The target is a MoaD/ThiS family protein from an Actinomycetes bacterium.

Target sequence: MKVNVTCFGVVREYLPAGSAGNRAEVELAEAATVGDLVDRLGAPRRLVFSLLVDGTRAGMEATLQDGSEVTLMPPFSGGQVGSSSNPRENIDSMS

Starting binder: PKFSKKEVRKFIRAIYVIFEEALSQGDKRMARNVLSYLRSNARKEGNEELMRLYLRLKRKFNQ

Predicted complex (target, then binder):
């Protein structure tokens, strides 16, 4: 089956080479889940904070259908507070 | 490059769903993070619809 994925932020770095914009069509086995899609892209599951299937919030275990529209959003890291003052690696997604 | 019109629509839907869920759970930190992310993208894209959404959600957040 084929699904359509739209990735934002750092997640877009895992789209297949040559993908235009933030979007790709991905072939999956029948009854594949959102987690299987993320694995197929090669993205670590922890980098996908929010996911929508056909405009509705979904979990990694949600089953996809042929033609499903999946949106993957990164963690919104600016709000991590408490334990450290941030590990301070250079942010490469903005330069 | 800039978001296509379809990508803007998907971005708006995702932002709205995540923001409303954060508010319903009392997760003000997440709601604030979503607002910051939305503002950043609205400015980067030069997109008036995203900016209007940001102002609307910011007002709701401050209630």
């Amino acid at each position: 089956m084929k699904v359509n994925v739209t990735c934002f932020g750092v997640v877009r770095e895992y789209l297949p080479a040559g993908s235009a914009g933030n979007r790709a069509e991905v072939e999956l086995a029948e009854a594949a889940t959102v987690g299987d899609l993320v694995d197929r892209l090669g993205a670590p599951r922890r980098l996908v904070f929010s996911l929508l299937v056909d405009g509705t919030r979904a979990g990694m275990e949600a089953t996809l259908q042929d033609g499903s529209e999946v949106t993957l959003m990164p963690p919104f890291s600016g709000g991590q507070v408490g334990s450290s003052s941030n590990p301070r690696e250079n942010i490469d997604s903005m330069s | 490059p800039k978001f296509s019109k379809k990508e803007v629509r998907k971005f708006i839907r995702a932002i709205y769903v995540i923001f409303e869920e954060a508010l319903s759970q009392g997760d003000k930190r997440m709601a604030r993070n979503v607002l910051s992310y939305l503002r950043s993208n609205a400015r980067k894209e030069g997109n008036e619809e995203l900016m209007r959404l940001y102002l609307r959600l910011k007002r709701k957040f401050n209630q």

All structures and binding changes described here are computed predictions, not experimental observations.

With isoleucine in place of Lys44, the binder likely binds more loosely than the starting design, which serves as the baseline. Neither side chain at this helix 2 position keeps steady contact with the target, so the contacts do not explain the loss.

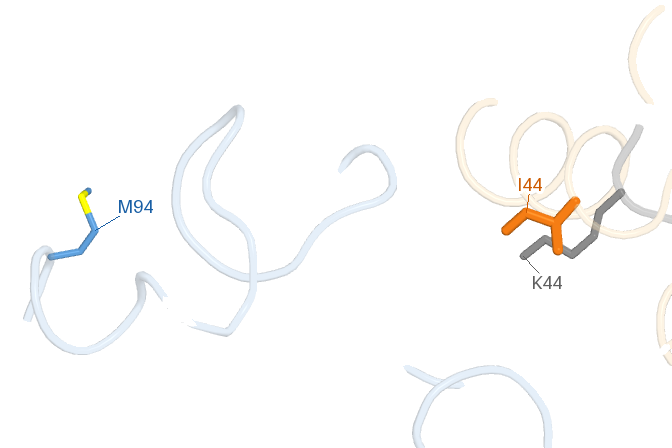
Isoleucine in place of Lys44, near target Met94, with the old side chain gray, the new one orange and the target blue. Dashes in these pictures mark polar contacts in a single prediction; the discussion ignores those that don't recur across predictions.

Arginine in place of Lys10, glutamate in place of Arg29 and alanine in place of Met30 give a large predicted regression from the baseline. The mutant has no reliable pose. Lys10 in helix 1 originally forms a salt bridge with target Glu69, while in helix 2 Arg29 only grazes the target and Met30 rests on its Phe49 and Phe76. Losing that hydrophobic cover may hurt, but no swap can be singled out.

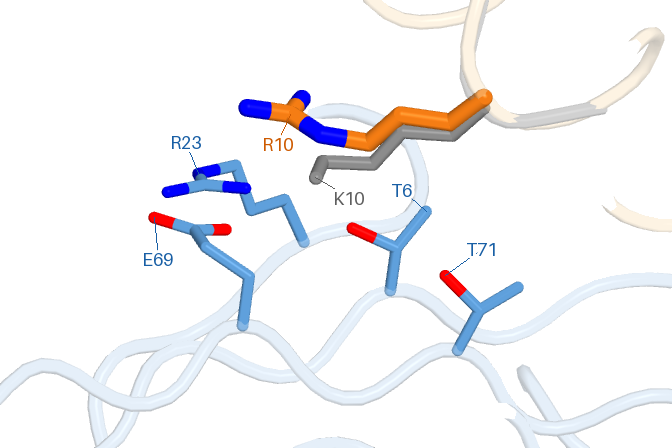
Arginine in place of Lys10, overlaid on the earlier pose, with target Thr6, Arg23, Glu69 and Thr71.

Aspartate in place of Ile18 is modeled next, and it appears to impair binding severely. The isoleucine, in helix 1, lies against target Ser50, Met73 and Phe76, whereas the mutant finds no dependable placement. A charged group is probably costly to bury in this largely nonpolar patch.

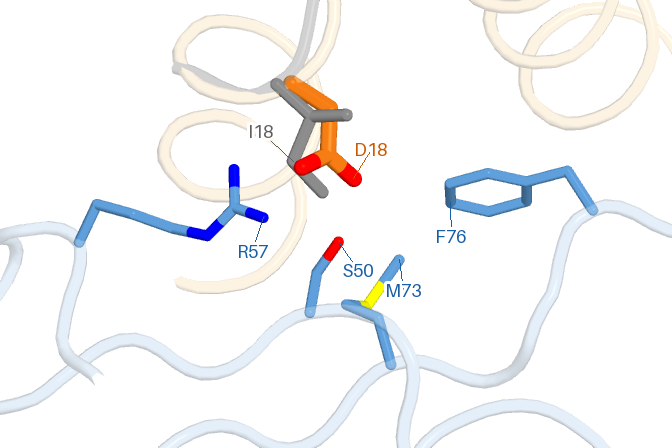
Aspartate in place of Ile18, overlaid on the earlier pose, with target Ser50, Arg57, Met73 and Phe76.

Judged against the baseline, the mutant with arginine in place of Glu21 has a far looser predicted hold. The glutamate, in helix 1, forms a salt bridge with target Arg57. Reversing its charge presumably turns attraction into repulsion, and no credible pose remains.

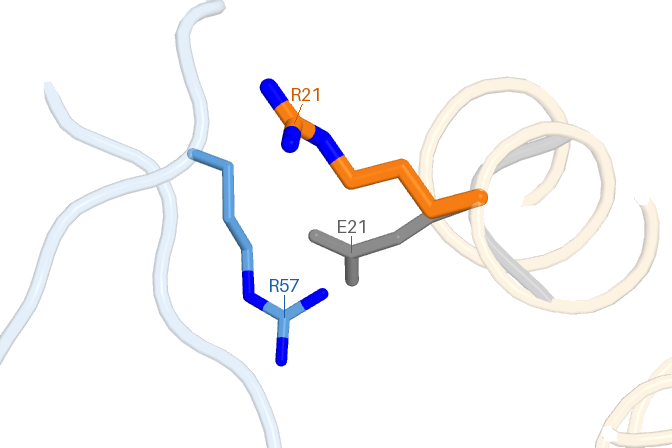
Arginine in place of Glu21, overlaid on the earlier pose, with target Arg57.

My read on arginine in place of Phe3, glycine in place of Ala14 and leucine in place of Glu21 is a probable loss in predicted affinity. The binder docks differently. Position 3, in the opening loop, trades packing on target Phe8 for a positive charge near target Arg23. Position 14, in helix 1, goes from resting on target Leu52 and Met73 to brushing Leu52 and Gly55. Leu21 meets target Phe76 but forfeits the salt bridge. Any of these could contribute.

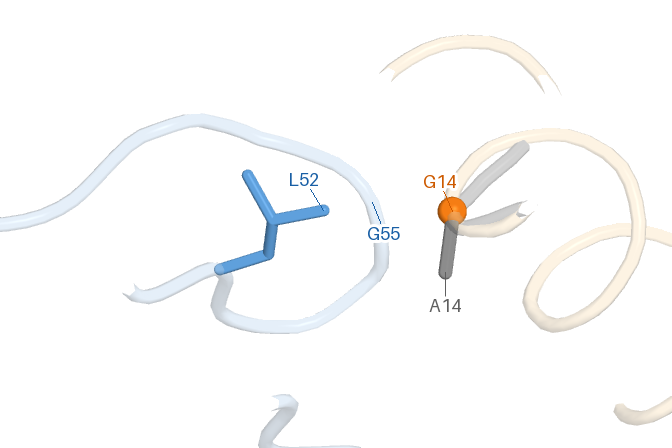
Glycine in place of Ala14, with the old binder overlaid on the new pose, beside target Leu52 and Gly55.

Tryptophan in place of Phe11 is expected to weaken the complex greatly. The phenylalanine extends from helix 1 onto target Phe8 and Met73, and the mutant's placement is uncertain. The larger ring may not fit there.

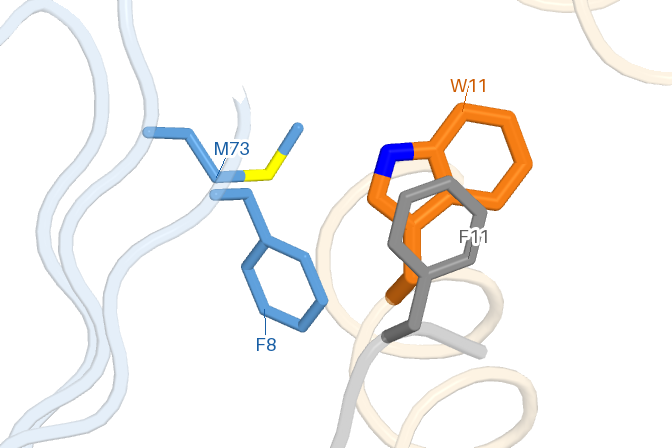
Tryptophan in place of Phe11, with target Phe8 and Met73.

With leucine in place of Phe11, the binder likely binds much more loosely, again without a trustworthy pose. Since both a larger and a smaller hydrophobic side chain fare badly, target Phe8 and Met73 seem to need phenylalanine's particular size and flat shape.

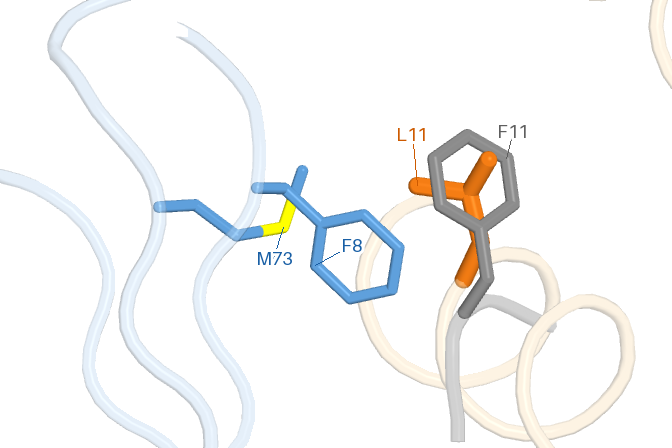
Leucine in place of Phe11, with target Phe8 and Met73.

Glutamine in place of Glu7 is a predicted regression from the baseline. The glutamate, early in helix 1, leans on target Asn22 and hydrogen-bonds to its backbone. The mutant cannot be placed with confidence, so why this similarly shaped amide does worse is unclear.

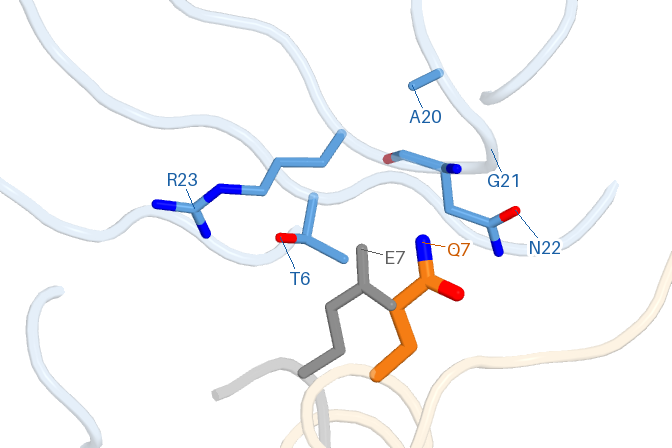
Glutamine in place of Glu7, with target Thr6 and the stretch from Ala20 to Arg23.

Glutamine in place of Ile18 appears in the model to impair binding severely. The packing against target Ser50, Met73 and Phe76 gives way to an unsettled pose. Glutamine is neutral, so charge cannot be the only difficulty here, and its length may be a poor fit.

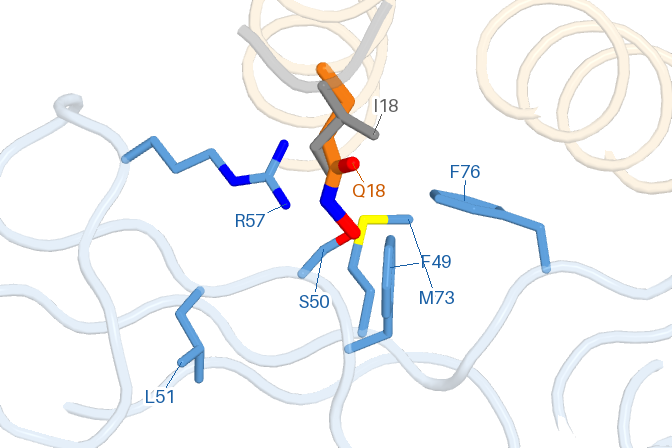
Glutamine in place of Ile18, with target Phe49, Ser50, Leu51, Arg57, Met73 and Phe76.

Against the baseline, the mutant with asparagine in place of Ile18 has a firmer predicted hold. It gives up target Met73 but keeps Phe76 and now hydrogen-bonds to Ser50. Elsewhere, binder Lys6 settles against target Arg23. Shorter than glutamine and uncharged unlike aspartate, asparagine seems to put its amide just where the serine can use it. This mutant becomes the baseline.

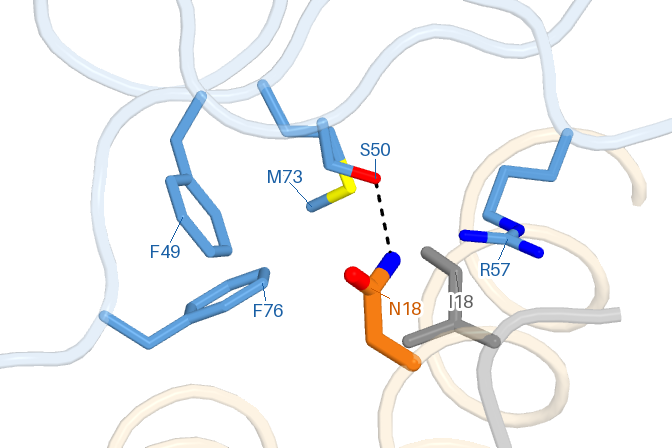
Asparagine in place of Ile18, with target Phe49, Ser50, Arg57, Met73 and Phe76.

I read alanine in place of Lys10 as a probable gain in predicted affinity. The lysine touches target Phe8 and pairs with Glu69, but also brings its charge close to target Arg23. Alanine simply fits against target Thr6 and Phe8, and binder Phe3 gains contact with target Asn22. Relief from repulsion or crowding apparently outweighs the lost salt bridge. Ala10 joins the baseline.

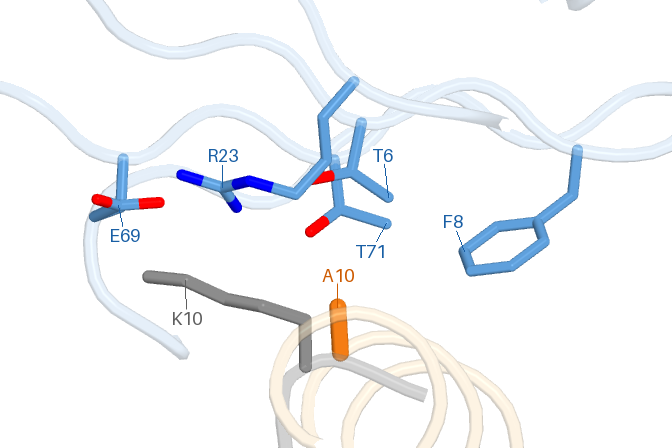
Alanine in place of Lys10, with target Thr6, Phe8, Arg23, Glu69 and Thr71.

Aspartate in place of Asn33 and arginine in place of Lys44 are expected to leave the complex essentially unchanged. Position 33, in helix 2, still meets target Phe76 and adds Ser77, while position 44 still has no lasting contact. Neither swap is carried forward.

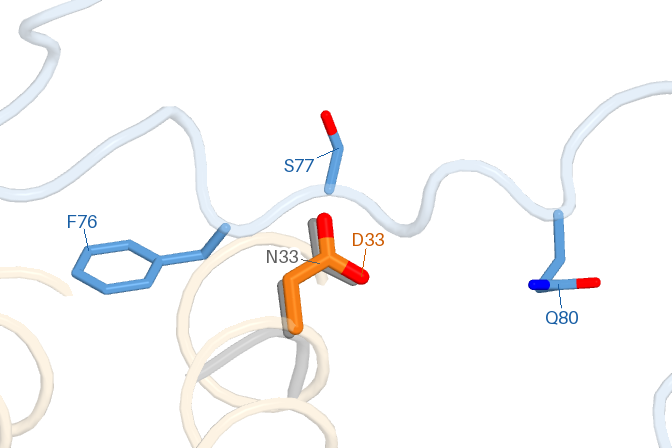
Aspartate in place of Asn33, with target Phe76, Ser77 and Gln80.

With valine in place of Ile15, valine in place of Asn18 and glutamine in place of Glu21, the binder likely binds far more loosely. Position 15, in helix 1, is marginal either way. Asn18 hydrogen-bonds to target Ser50 and Arg57 in the baseline, whereas valine only rests on Arg57 and Phe76. Gln21 reduces the salt bridge with target Arg57 to a hydrogen bond. Eroding this polar network plausibly explains the drop, though the swaps are not separated.

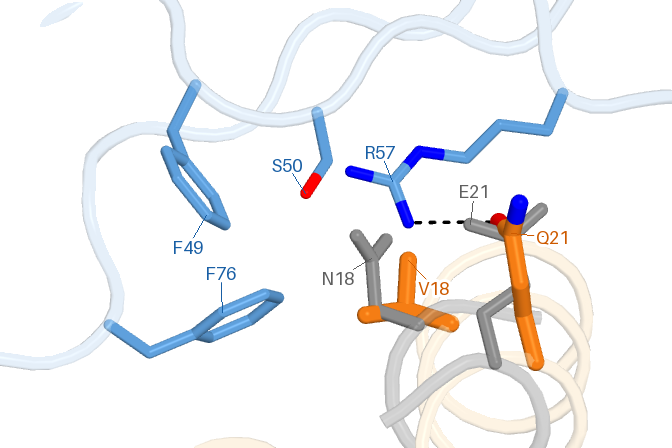
Valine in place of Asn18 and glutamine in place of Glu21, with target Phe49, Ser50, Arg57 and Phe76.

Threonine in place of Lys6 and arginine in place of Ser40 give a predicted improvement on the baseline. The threonine, in helix 1, keeps lysine's contact with target Arg23 without the like charge. Position 40, in helix 2, only skims the target's tail before and after. Charge relief is the likelier cause, but it is not tested alone. Both swaps enter the baseline.

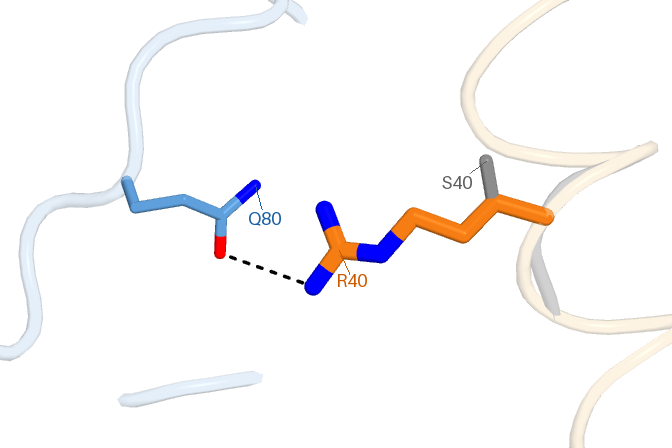
Arginine in place of Ser40, with the old binder overlaid on the new pose, beside target Gln80.

Tryptophan in place of Phe3 appears in the model to leave binding unaffected. It still lies on target Phe8 but loses Asn22, so the extra ring area seems to buy little. The baseline stands.

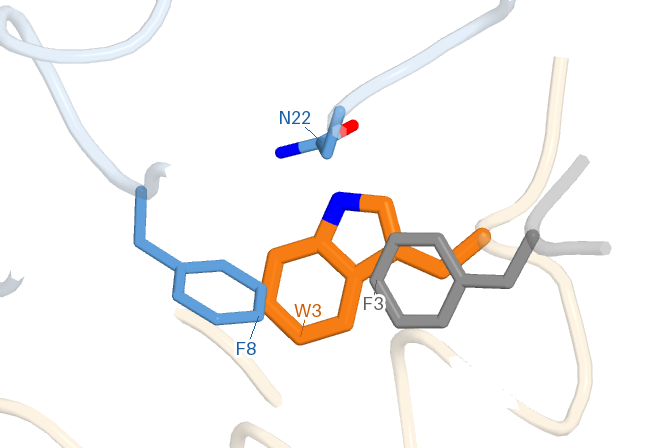
Tryptophan in place of Phe3, with target Phe8 and Asn22.

Judged against the baseline, the mutant with serine in place of Ala14 has a predicted hold that is neither firmer nor looser. Serine keeps the contacts with target Leu52 and Met73, although binder Tyr37 loses target Pro74. The site apparently tolerates a small hydroxyl without rewarding it. Alanine stays.

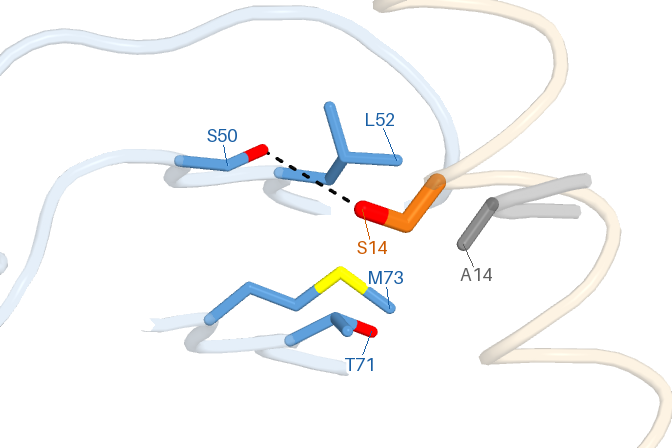
Serine in place of Ala14, with target Ser50, Leu52, Thr71 and Met73.

My read on tryptophan in place of Phe3 together with arginine in place of Lys44 is probably no real difference in predicted affinity. Trp3 again keeps target Phe8 and loses Asn22, Arg44 finds no steady partner, and binder Asn33 picks up target Ser77. Neither swap is kept.

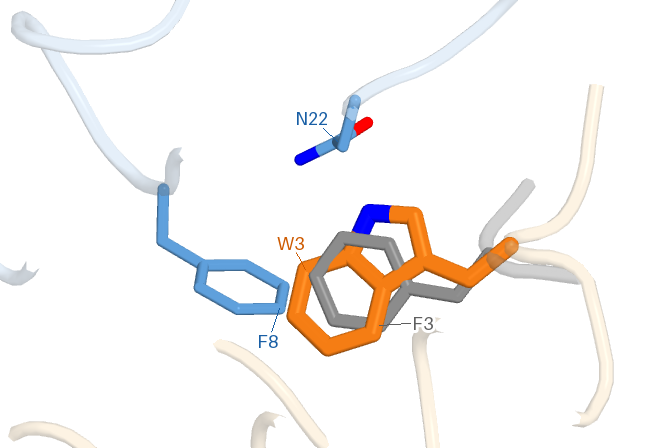
Tryptophan in place of Phe3, with target Phe8 and Asn22.

Tryptophan in place of Phe3, valine in place of Glu7 and aspartate in place of Asn33 are expected to strengthen the complex. Trp3 stays on target Phe8 and now hydrogen-bonds to Asn22. Val7 gives up glutamate's backbone hydrogen bond but keeps target Thr6 and Asn22 and adds Phe8. Asp33 shifts from target Phe76 to Ser77, and binder Tyr37 loses target Pro74. The swaps at 3 and 33 made little difference in earlier mutants, which points toward valine's nonpolar packing, though the combination may be what matters. All three are kept.

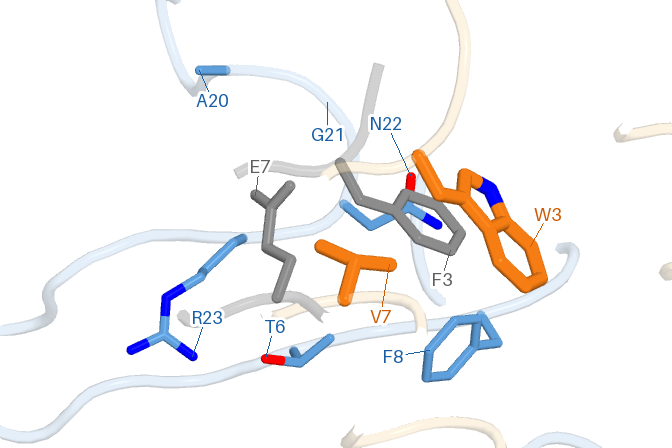
Valine in place of Glu7 and tryptophan in place of Phe3, with target Thr6, Phe8 and Ala20 to Arg23.

That mutant is the best overall, with a confidently modeled interface and far better predicted binding than the start.

Final binder: PKWSKTVVRAFIRAIYVNFEEALSQGDKRMARDVLSYLRRNARKEGNEELMRLYLRLKRKFNQ

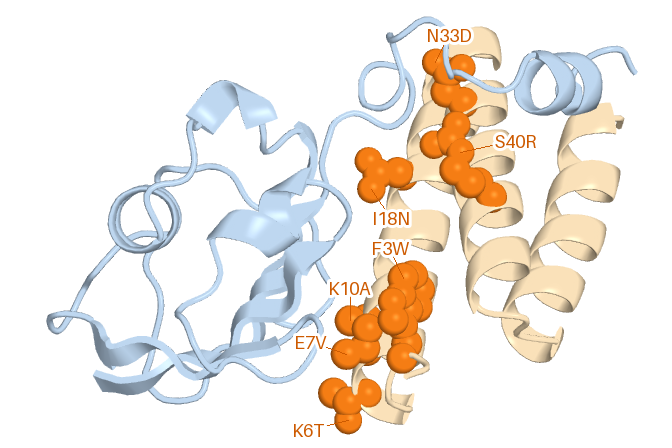
The final complex, with the target pale blue, the binder pale orange and side chains that differ from the start as orange spheres.

The predictions favor a binder that covers the target's hydrophobic face while satisfying its polar edge. Around target Phe8 and Met73, they favor phenylalanine at binder position 11, an aromatic ring at 3 and, in combination, valine at 7. Target Leu52 takes a small residue at 14, alongside binder Arg13 and Val17. Binder Met30, Val34 and Tyr37 cover target Phe76, although none is tested alone. Target Ser50 and Arg57 are best served by asparagine at 18 and glutamate at 21, and the region near target Arg23 by small, neutral residues at 6 and 10.

The predictions disfavor positive charge facing target Arg23 or Arg57, tryptophan or leucine at binder position 11, aspartate or glutamine at 18, glutamine at 7 and isoleucine at 44.